# Fitting a minibinder to an IclR effector domain

The target was a protein from a Deltaproteobacteria bacterium that contains an IclR-type effector domain.

Target sequence: MALIDDPTVVASLLTQMEAQLPISAQVTPEVRHMLRARKVLIPAHRRVQIEHVMYAGDEGGIVCGLAFPGSSREAVVISLTHLRIAAAHPLANAIREYQRTRVHKLSQSR

The site combined exposed strand backbone with a largely nonpolar patch. Target residues R73 to V77 offered hydrogen bonds to an incoming strand, with M34, L35, V76 and I78 alongside and R38 and H82 at the margins. A neighboring target strand presented H52, M54 and A56.

Starting binder, 69 residues: MTKKQIKELAELLNKIVKEHNKKHPKQAEVSISISGPYGNELFIHIEGDDPDGLKEKLIEAIKEFLKKQ

Modelled complex:
Amino acid sequence: MALIDDPTVVASLLTQMEAQLPISAQVTPEVRHMLRARKVLIPAHRRVQIEHVMYAGDEGGIVCGLAFPGSSREAVVISLTHLRIAAAHPLANAIREYQRTRVHKLSQSR
Amino acid sequence: MTKKQIKELAELLNKIVKEHNKKHPKQAEVSISISGPYGNELFIHIEGDDPDGLKEKLIEAIKEFLKKQ
């Protein structure tokens, strides 16, 4: 069996993120390109709020529903691996470790 | 998500939009895109008079759909 995510890590992280929503995140240039390609207008500020966290199975990973300051007309769900969480956030280390591990596993085609 | 799962989710979301539009004299224009190498990127843009209500319904439907997978 070739799992990408550790199910125990996912269950724990989802519970902790859910309890602390909303979570502020930075929109990377990669995310801005993805949004622009879909004709989704984003605020100039680049900061977004994670308002929902969901699990898209092992293949899709943890995904986040985003809210954009100043706009209520966009609903965006993207992988947690595309977001950068502030180092001061209580979950920053757990989120970063999940992101690092998942990106590594995906690069191995496992 | 597989191509089949993507089609199922799109059909579910479009049904919610149609029911929403029955209750509103000026219908919302809704663009729904589900993409990415793992079918885990969803982009929804809503033009219309009641975007917050529709947005929450669509997000909740996505959450419930993903739980069933």

The binder paired its second strand with the target through L42, I44 and I46, and set F43 into the nonpolar patch. Its second helix laid I59, K63 and L66 across the neighboring target strand.

Nothing was measured in a laboratory: all structures were computed, and each effect was judged from the predicted interface. Every trial mutated the best design so far, called the template, and was compared with it.

## Trial 1: F43M

With F43M, the modelled interface deteriorated. The phenylalanine on the binder's second strand had touched target M34, L35, R38, V76 and I78, whereas methionine reached only L35 and I78. The binder shifted, and its S35 lost a hydrogen bond to target R38. A slender, flexible chain probably filled this broad patch less well than a flat ring. F43 stayed.

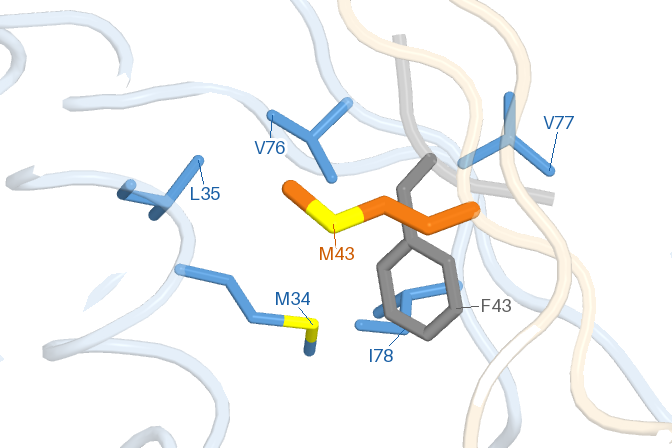
F43M by target M34, L35 and V76 to I78, with the old binder laid onto the new pose; the old side chain is gray, the new one orange and target residues blue. Throughout, dashed lines are the polar contacts of just the one model drawn; the text counts only contacts that most of the models share.

## Trial 2: Y38F, I46V and P51I

Together, Y38F, I46V and P51I were predicted to be advantageous. The binder settled into a new pose, in which loop residue F38 left target E59 and lay against L106, S107 and R110. The backbone of binder position 46 now paired with target A75 instead of R73. Where P51 had made no steady contact, I51 formed a backbone hydrogen bond with target S72 and rested against R73 and E74.

Replacing proline frees a backbone NH and may have helped extend the pairing, although no mutation was tested separately. All three entered the template.

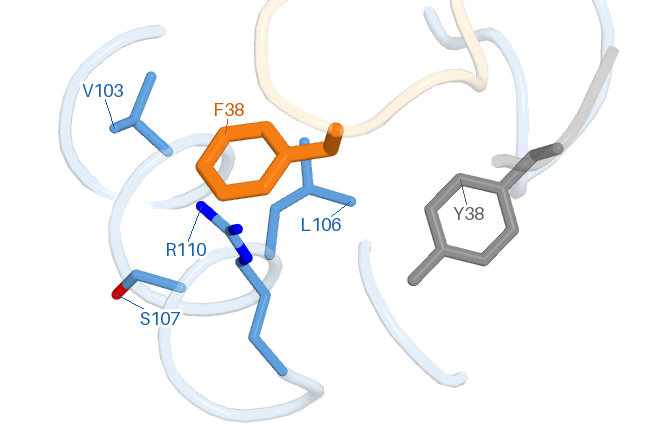
Y38F near target V103, L106, S107 and R110, with the old binder laid onto the new pose.

## Trial 3: F38Y, N40Y and G48I

The combination of F38Y, N40Y and G48I underperformed badly in silico. Binder position 40 exchanged its hydrogen bond to the backbone of target E59 for contact with H82, while binder E41 lost its hold on that histidine. Y38 lay against target V103 and L106. I48 kept the glycine's backbone bond to target R73, but the nearby bond from binder I51 to target S72 disappeared. Both ends of the strand were disturbed, leaving the cause unresolved, and the template was retained.

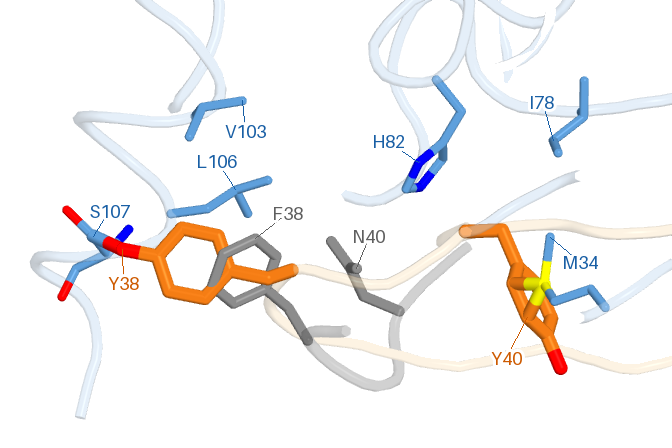
N40Y and F38Y among target M34, I78, H82, V103, L106 and S107, with the old binder laid onto the new pose.

## Trial 4: E29P, G36E and D49E

E29P, G36E and D49E made the design more likely to bind, by the model. The mutated residues offered little explanation: P29 and E36 had no steady target contact, and E49 gave up the aspartate's salt bridge to target R73. Elsewhere, binder F38 moved from the L106 region to target M34 and H82, and binder E41 gained a salt bridge with target R102. The benefit may therefore have been indirect. This design became the template.

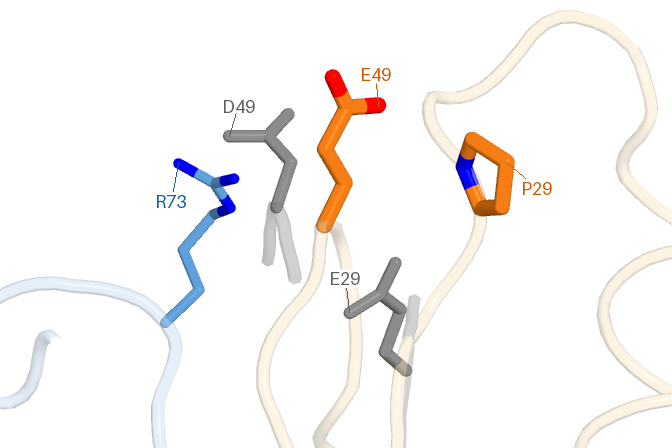
D49E and E29P, shown with target R73.

## Trial 5: M1I, E41P and E49L

The modelled interface deteriorated sharply with M1I, E41P and E49L. Binder positions 1 and 49 only grazed the target, before and after. On the second strand, however, P41 lost the glutamate's hydrogen bond to target H82 and its salt bridge to R102. Binder K55 also lost a salt bridge to target E51. Proline was a plausible culprit, though this trial could not isolate it, and the set was discarded.

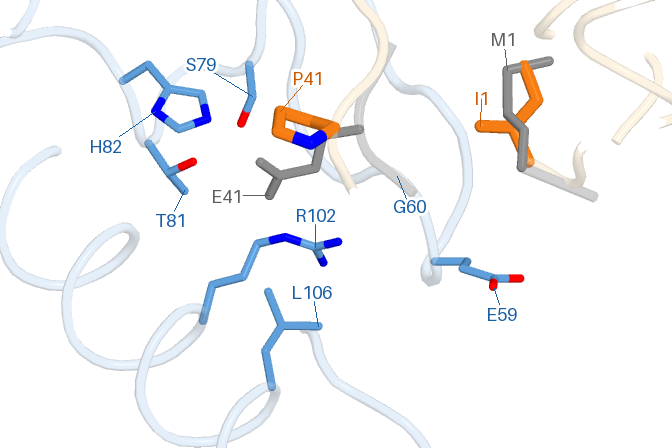
E41P and M1I, with target E59, G60, S79, T81, H82, R102 and L106.

## Trial 6: P37N, E47K and G48I

P37N, E47K and G48I were predicted to be severely damaging. The model could no longer place the binder reliably, so no new contacts could be read. In the template, P37 had brushed target R38, E47 had leaned on target E74, and G48 had bonded to the backbone of target R73. G48I had now appeared in two poorly faring designs, each time with other mutations. None of the three was kept.

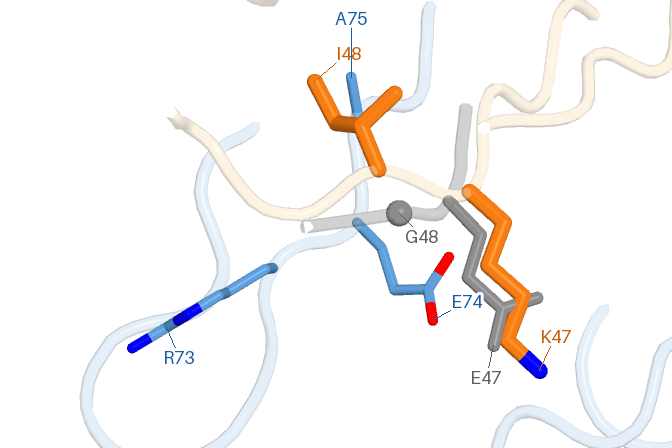
G48I and E47K, with target R73, E74 and A75.

## Trial 7: E41F, F43L and I62T

With E41F, F43L and I62T, the binder was much less likely to bind, by the model. F41 spread over target M34, I78, S79 and H82 but could not supply the glutamate's polar bonds. L43 remained in the nonpolar patch, gaining target M34 and losing V76. On the binder's helix, the smaller, more polar T62 nearly let go of target M54. The added nonpolar contact did not appear to offset these losses, and the template stood.

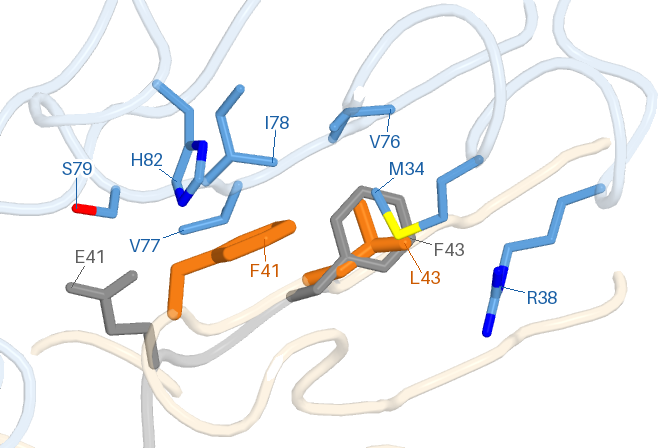
F43L and E41F against target M34, R38, V76 to S79 and H82.

## Trial 8: G48E

On its own, G48E was expected to hurt greatly. The glycine, in the loop after the binder's second strand, had paired with the backbone of target R73; with glutamate there, no dependable pose emerged, despite the arginine's complementary charge. Glycine fits tight spaces and adopts backbone angles that other residues resist. Either property could explain this result and would fit both G48I designs. G48 was preserved.

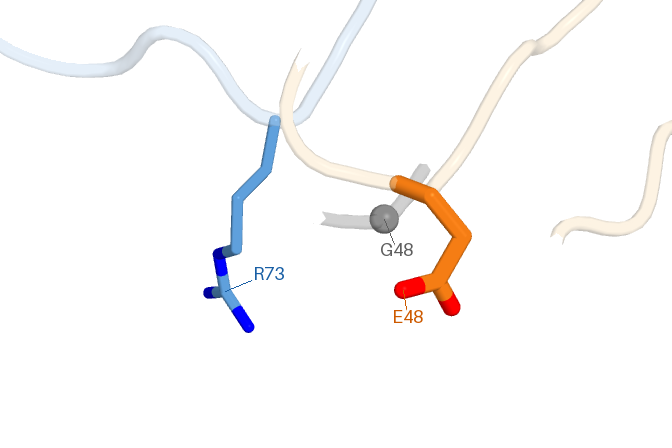
G48E, shown with target R73.

## Trial 9: S35V, F38L and L66V

The design carrying S35V, F38L and L66V underperformed in silico. Binder position 35 remained at the fringe of the interface. L38 held target M34 and H82 but lost V31, and V66 held target A56 but lost M54. Both smaller side chains thus covered less nonpolar surface, a likely though unseparated cause. The mutations were dropped.

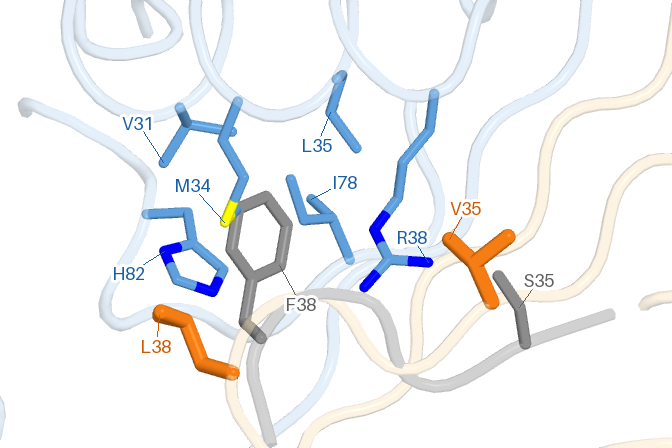
F38L and S35V near target V31, M34, L35, R38, I78 and H82.

## Trial 10: E49K

E49K was predicted to be tolerated, with essentially no change. The glutamate had only skimmed target R73, and lysine did the same with S72 and R73. Indifference to a charge reversal suggested that this binder loop side chain faced mostly solvent. The template kept E49.

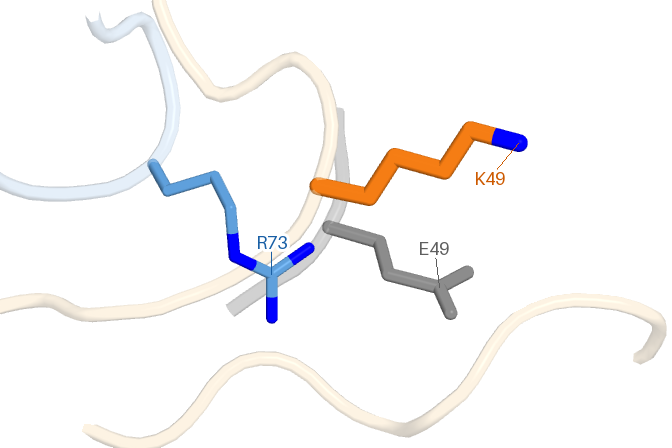
E49K beside target R73.

## Trial 11: L42I, E47Y and I51D

L42I, E47Y and I51D caused the modelled interface to deteriorate markedly. Binder position 42 stayed in light contact with the target, and Y47 touched target R73 as well as E74. D51, however, lost the isoleucine's contact with both residues, and binder K55 lost its salt bridge to target E51. Aspartate probably made a poor cover for the aliphatic stems of R73 and E74, though the other mutations may have contributed. The template was unchanged.

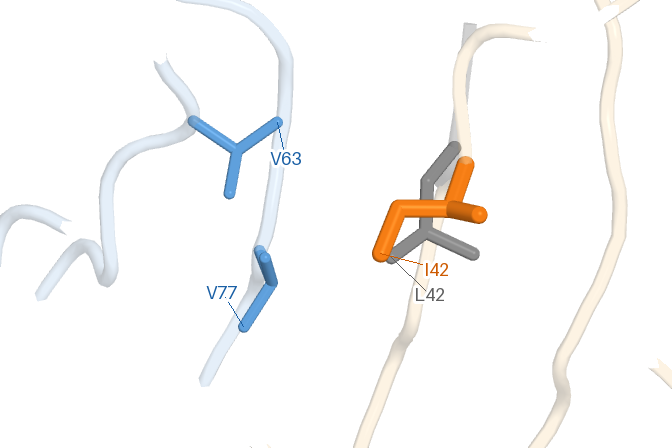
L42I near target V63 and V77.

## Trial 12: H45K

H45K left the modelled interface about as good as before. Histidine and lysine on the binder's second strand both rested against target V40, so the methylene chain of lysine seemed an adequate substitute for the ring. With nothing gained, H45 remained.

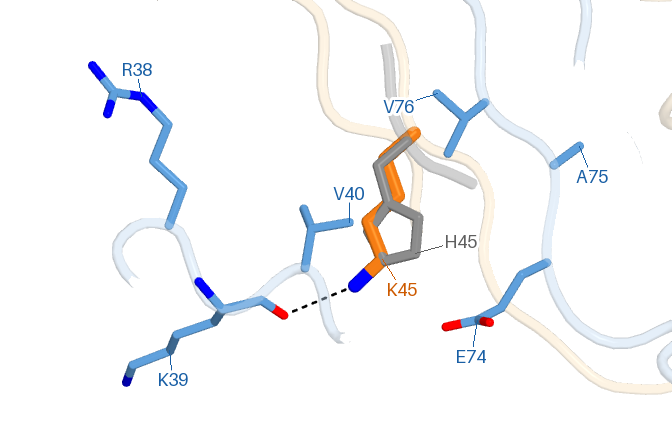
H45K among target R38 to V40 and E74 to V76.

## Trial 13: I59W

I59W was expected neither to help nor to hurt. From the binder's helix, isoleucine had touched target H52, and tryptophan additionally reached G65, A75, V76 and V77. There was room for a large ring, but the contacts did not explain why it brought no benefit. It was not adopted.

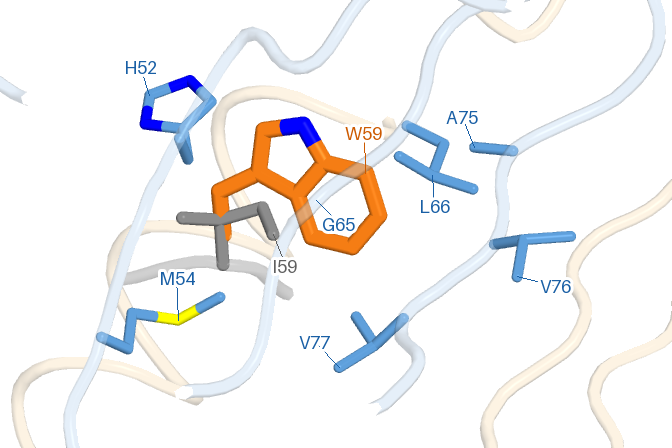
I59W with target H52, M54, G65, L66 and A75 to V77.

## Trial 14: E41P

Tested alone, E41P was predicted to be highly damaging. Proline sat against target S79 and H82 without the glutamate's bonds to H82 and R102. It also lacks a backbone NH and suits strands poorly, so it may have distorted the binder as well. This mutation alone could have accounted for the outcome of trial 5. E41 stayed.

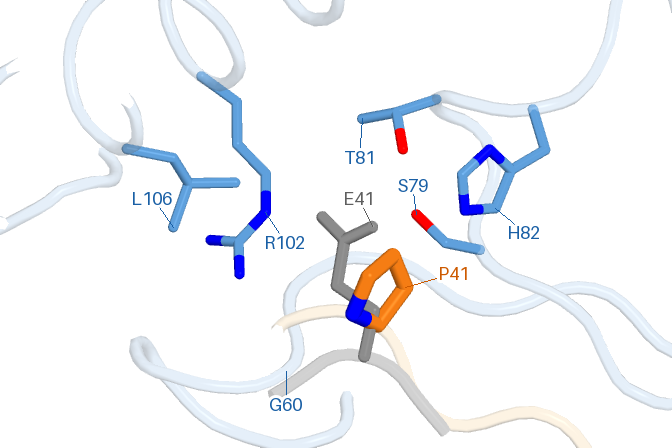
E41P with target G60, S79, T81, H82, R102 and L106.

## Trial 15: E41Q, I51T and K63R

Binding became less likely, by the model, with E41Q, I51T and K63R. Q41 hydrogen-bonded to target T81 and H82 but lacked the charge for a salt bridge with R102. T51 lost contact with target R73 and E74, as aspartate had. R63 stayed on target M54 and added a bond to the backbone of V53, while binder L66 slipped off M54. The new hydrogen bonds apparently did not make up for the losses, and the set was not carried forward.

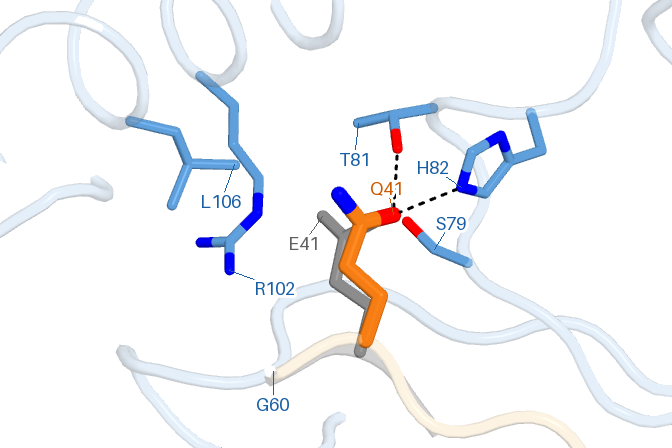
E41Q with target G60, S79, T81, H82, R102 and L106.

## Trial 16: I59S

In silico, I59S performed on a par with the template. Even this small polar residue maintained contact with target H52. Since tryptophan had been equally neutral, side-chain size at binder position 59 seemed to matter little. Isoleucine was retained.

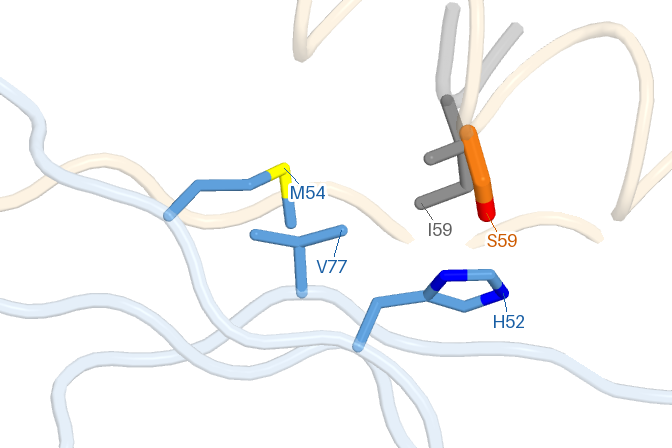
I59S near target H52, M54 and V77.

## Trial 17: F38L, F43V and V46Q

F38L, F43V and V46Q were together expected to hurt substantially. L38 lost target V31 and M34, touching E30 and H82 instead, and V43 reached only target M34 and I78. Q46 lay against target A75 without the valine's backbone bond, and the bond between binder G48 and target R73 also vanished. Nonpolar coverage and strand pairing had eroded together, so no single mutation could be blamed. The template stood.

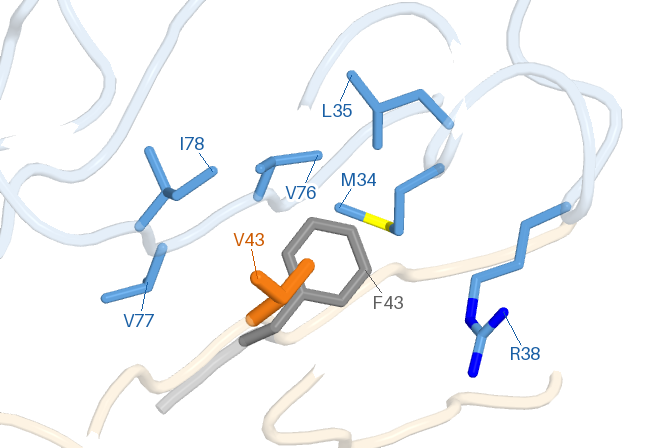
F43V with target M34, L35, R38 and V76 to I78.

## Trial 18: P37L

The modelled interface improved with P37L. At the end of the binder's first strand, proline had merely brushed target R38, whereas leucine nestled against M34, R38 and I78. The backbone of binder E36 gained a hydrogen bond to target R38, and binder M1 paired with target A56. Leucine probably filled out the patch shared with F38 and F43, and may have freed the backbone. The gain came although binder E41 lost its salt bridge to target R102. L37 joined the template.

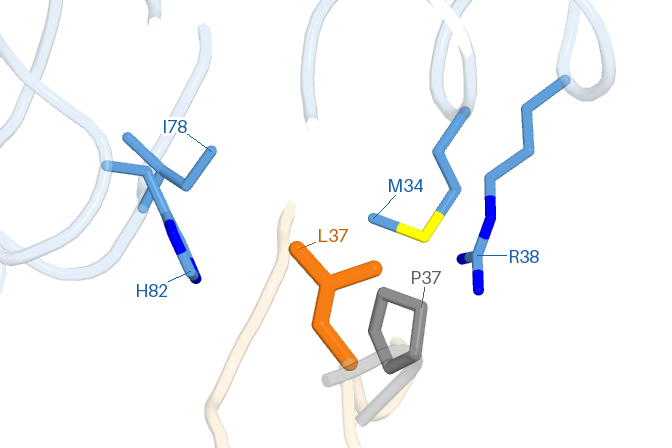
P37L against target M34, R38, I78 and H82.

## Trial 19: E47P

E47P underperformed by a wide margin in silico. Both glutamate and proline made only glancing contact with the target, but backbone bonds were lost from binder G48 to target R73, E36 to target R38, and M1 to target A56. Proline probably bent the end of the second strand out of its pairing geometry. E47 was kept.

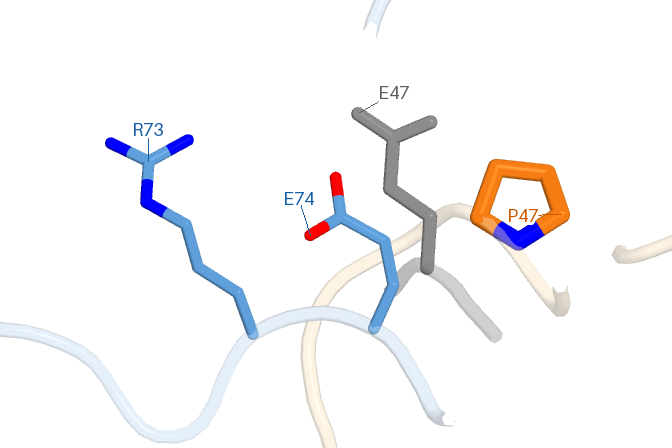
E47P beside target R73 and E74.

## The final design

The best design came from trial 18 and carried E29P, G36E, P37L, Y38F, I46V, D49E and P51I. It far outperformed the starting binder in silico, and its interface was predicted with confidence.

Final sequence: MTKKQIKELAELLNKIVKEHNKKHPKQAPVSISISELFGNELFIHVEGEDIDGLKEKLIEAIKEFLKKQ

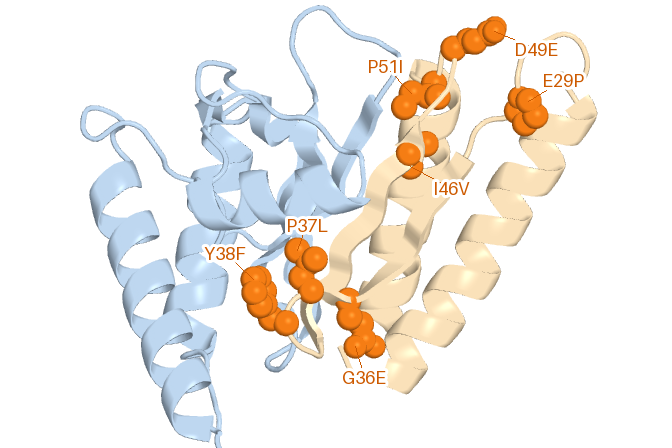
The final complex, with the target pale blue, the binder pale orange and side chains that differ from the start as orange spheres.

## What the target wants from a binder

The predictions favored continuous backbone pairing, with binder I44, V46, G48 and I51 bonded to target V77, A75, R73 and S72. They also favored large nonpolar side chains over target V31, M34, L35, V76 and I78. Single mutations supported leucine at binder position 37 and phenylalanine at 43, while the case for F38 rested on combined changes.

With similar caution, the predictions favored a nonpolar residue at binder position 51, and I62 and L66 over target M54. Glutamate at 41, bonded to target H82, was never bettered, although its salt bridge appeared dispensable. Binder positions 45, 49 and 59 accepted quite different side chains when changed singly.

The changes to avoid, by the model, were replacing G48, putting proline at 41 or 47 in the pairing strand, and trading the aromatic rings for smaller side chains.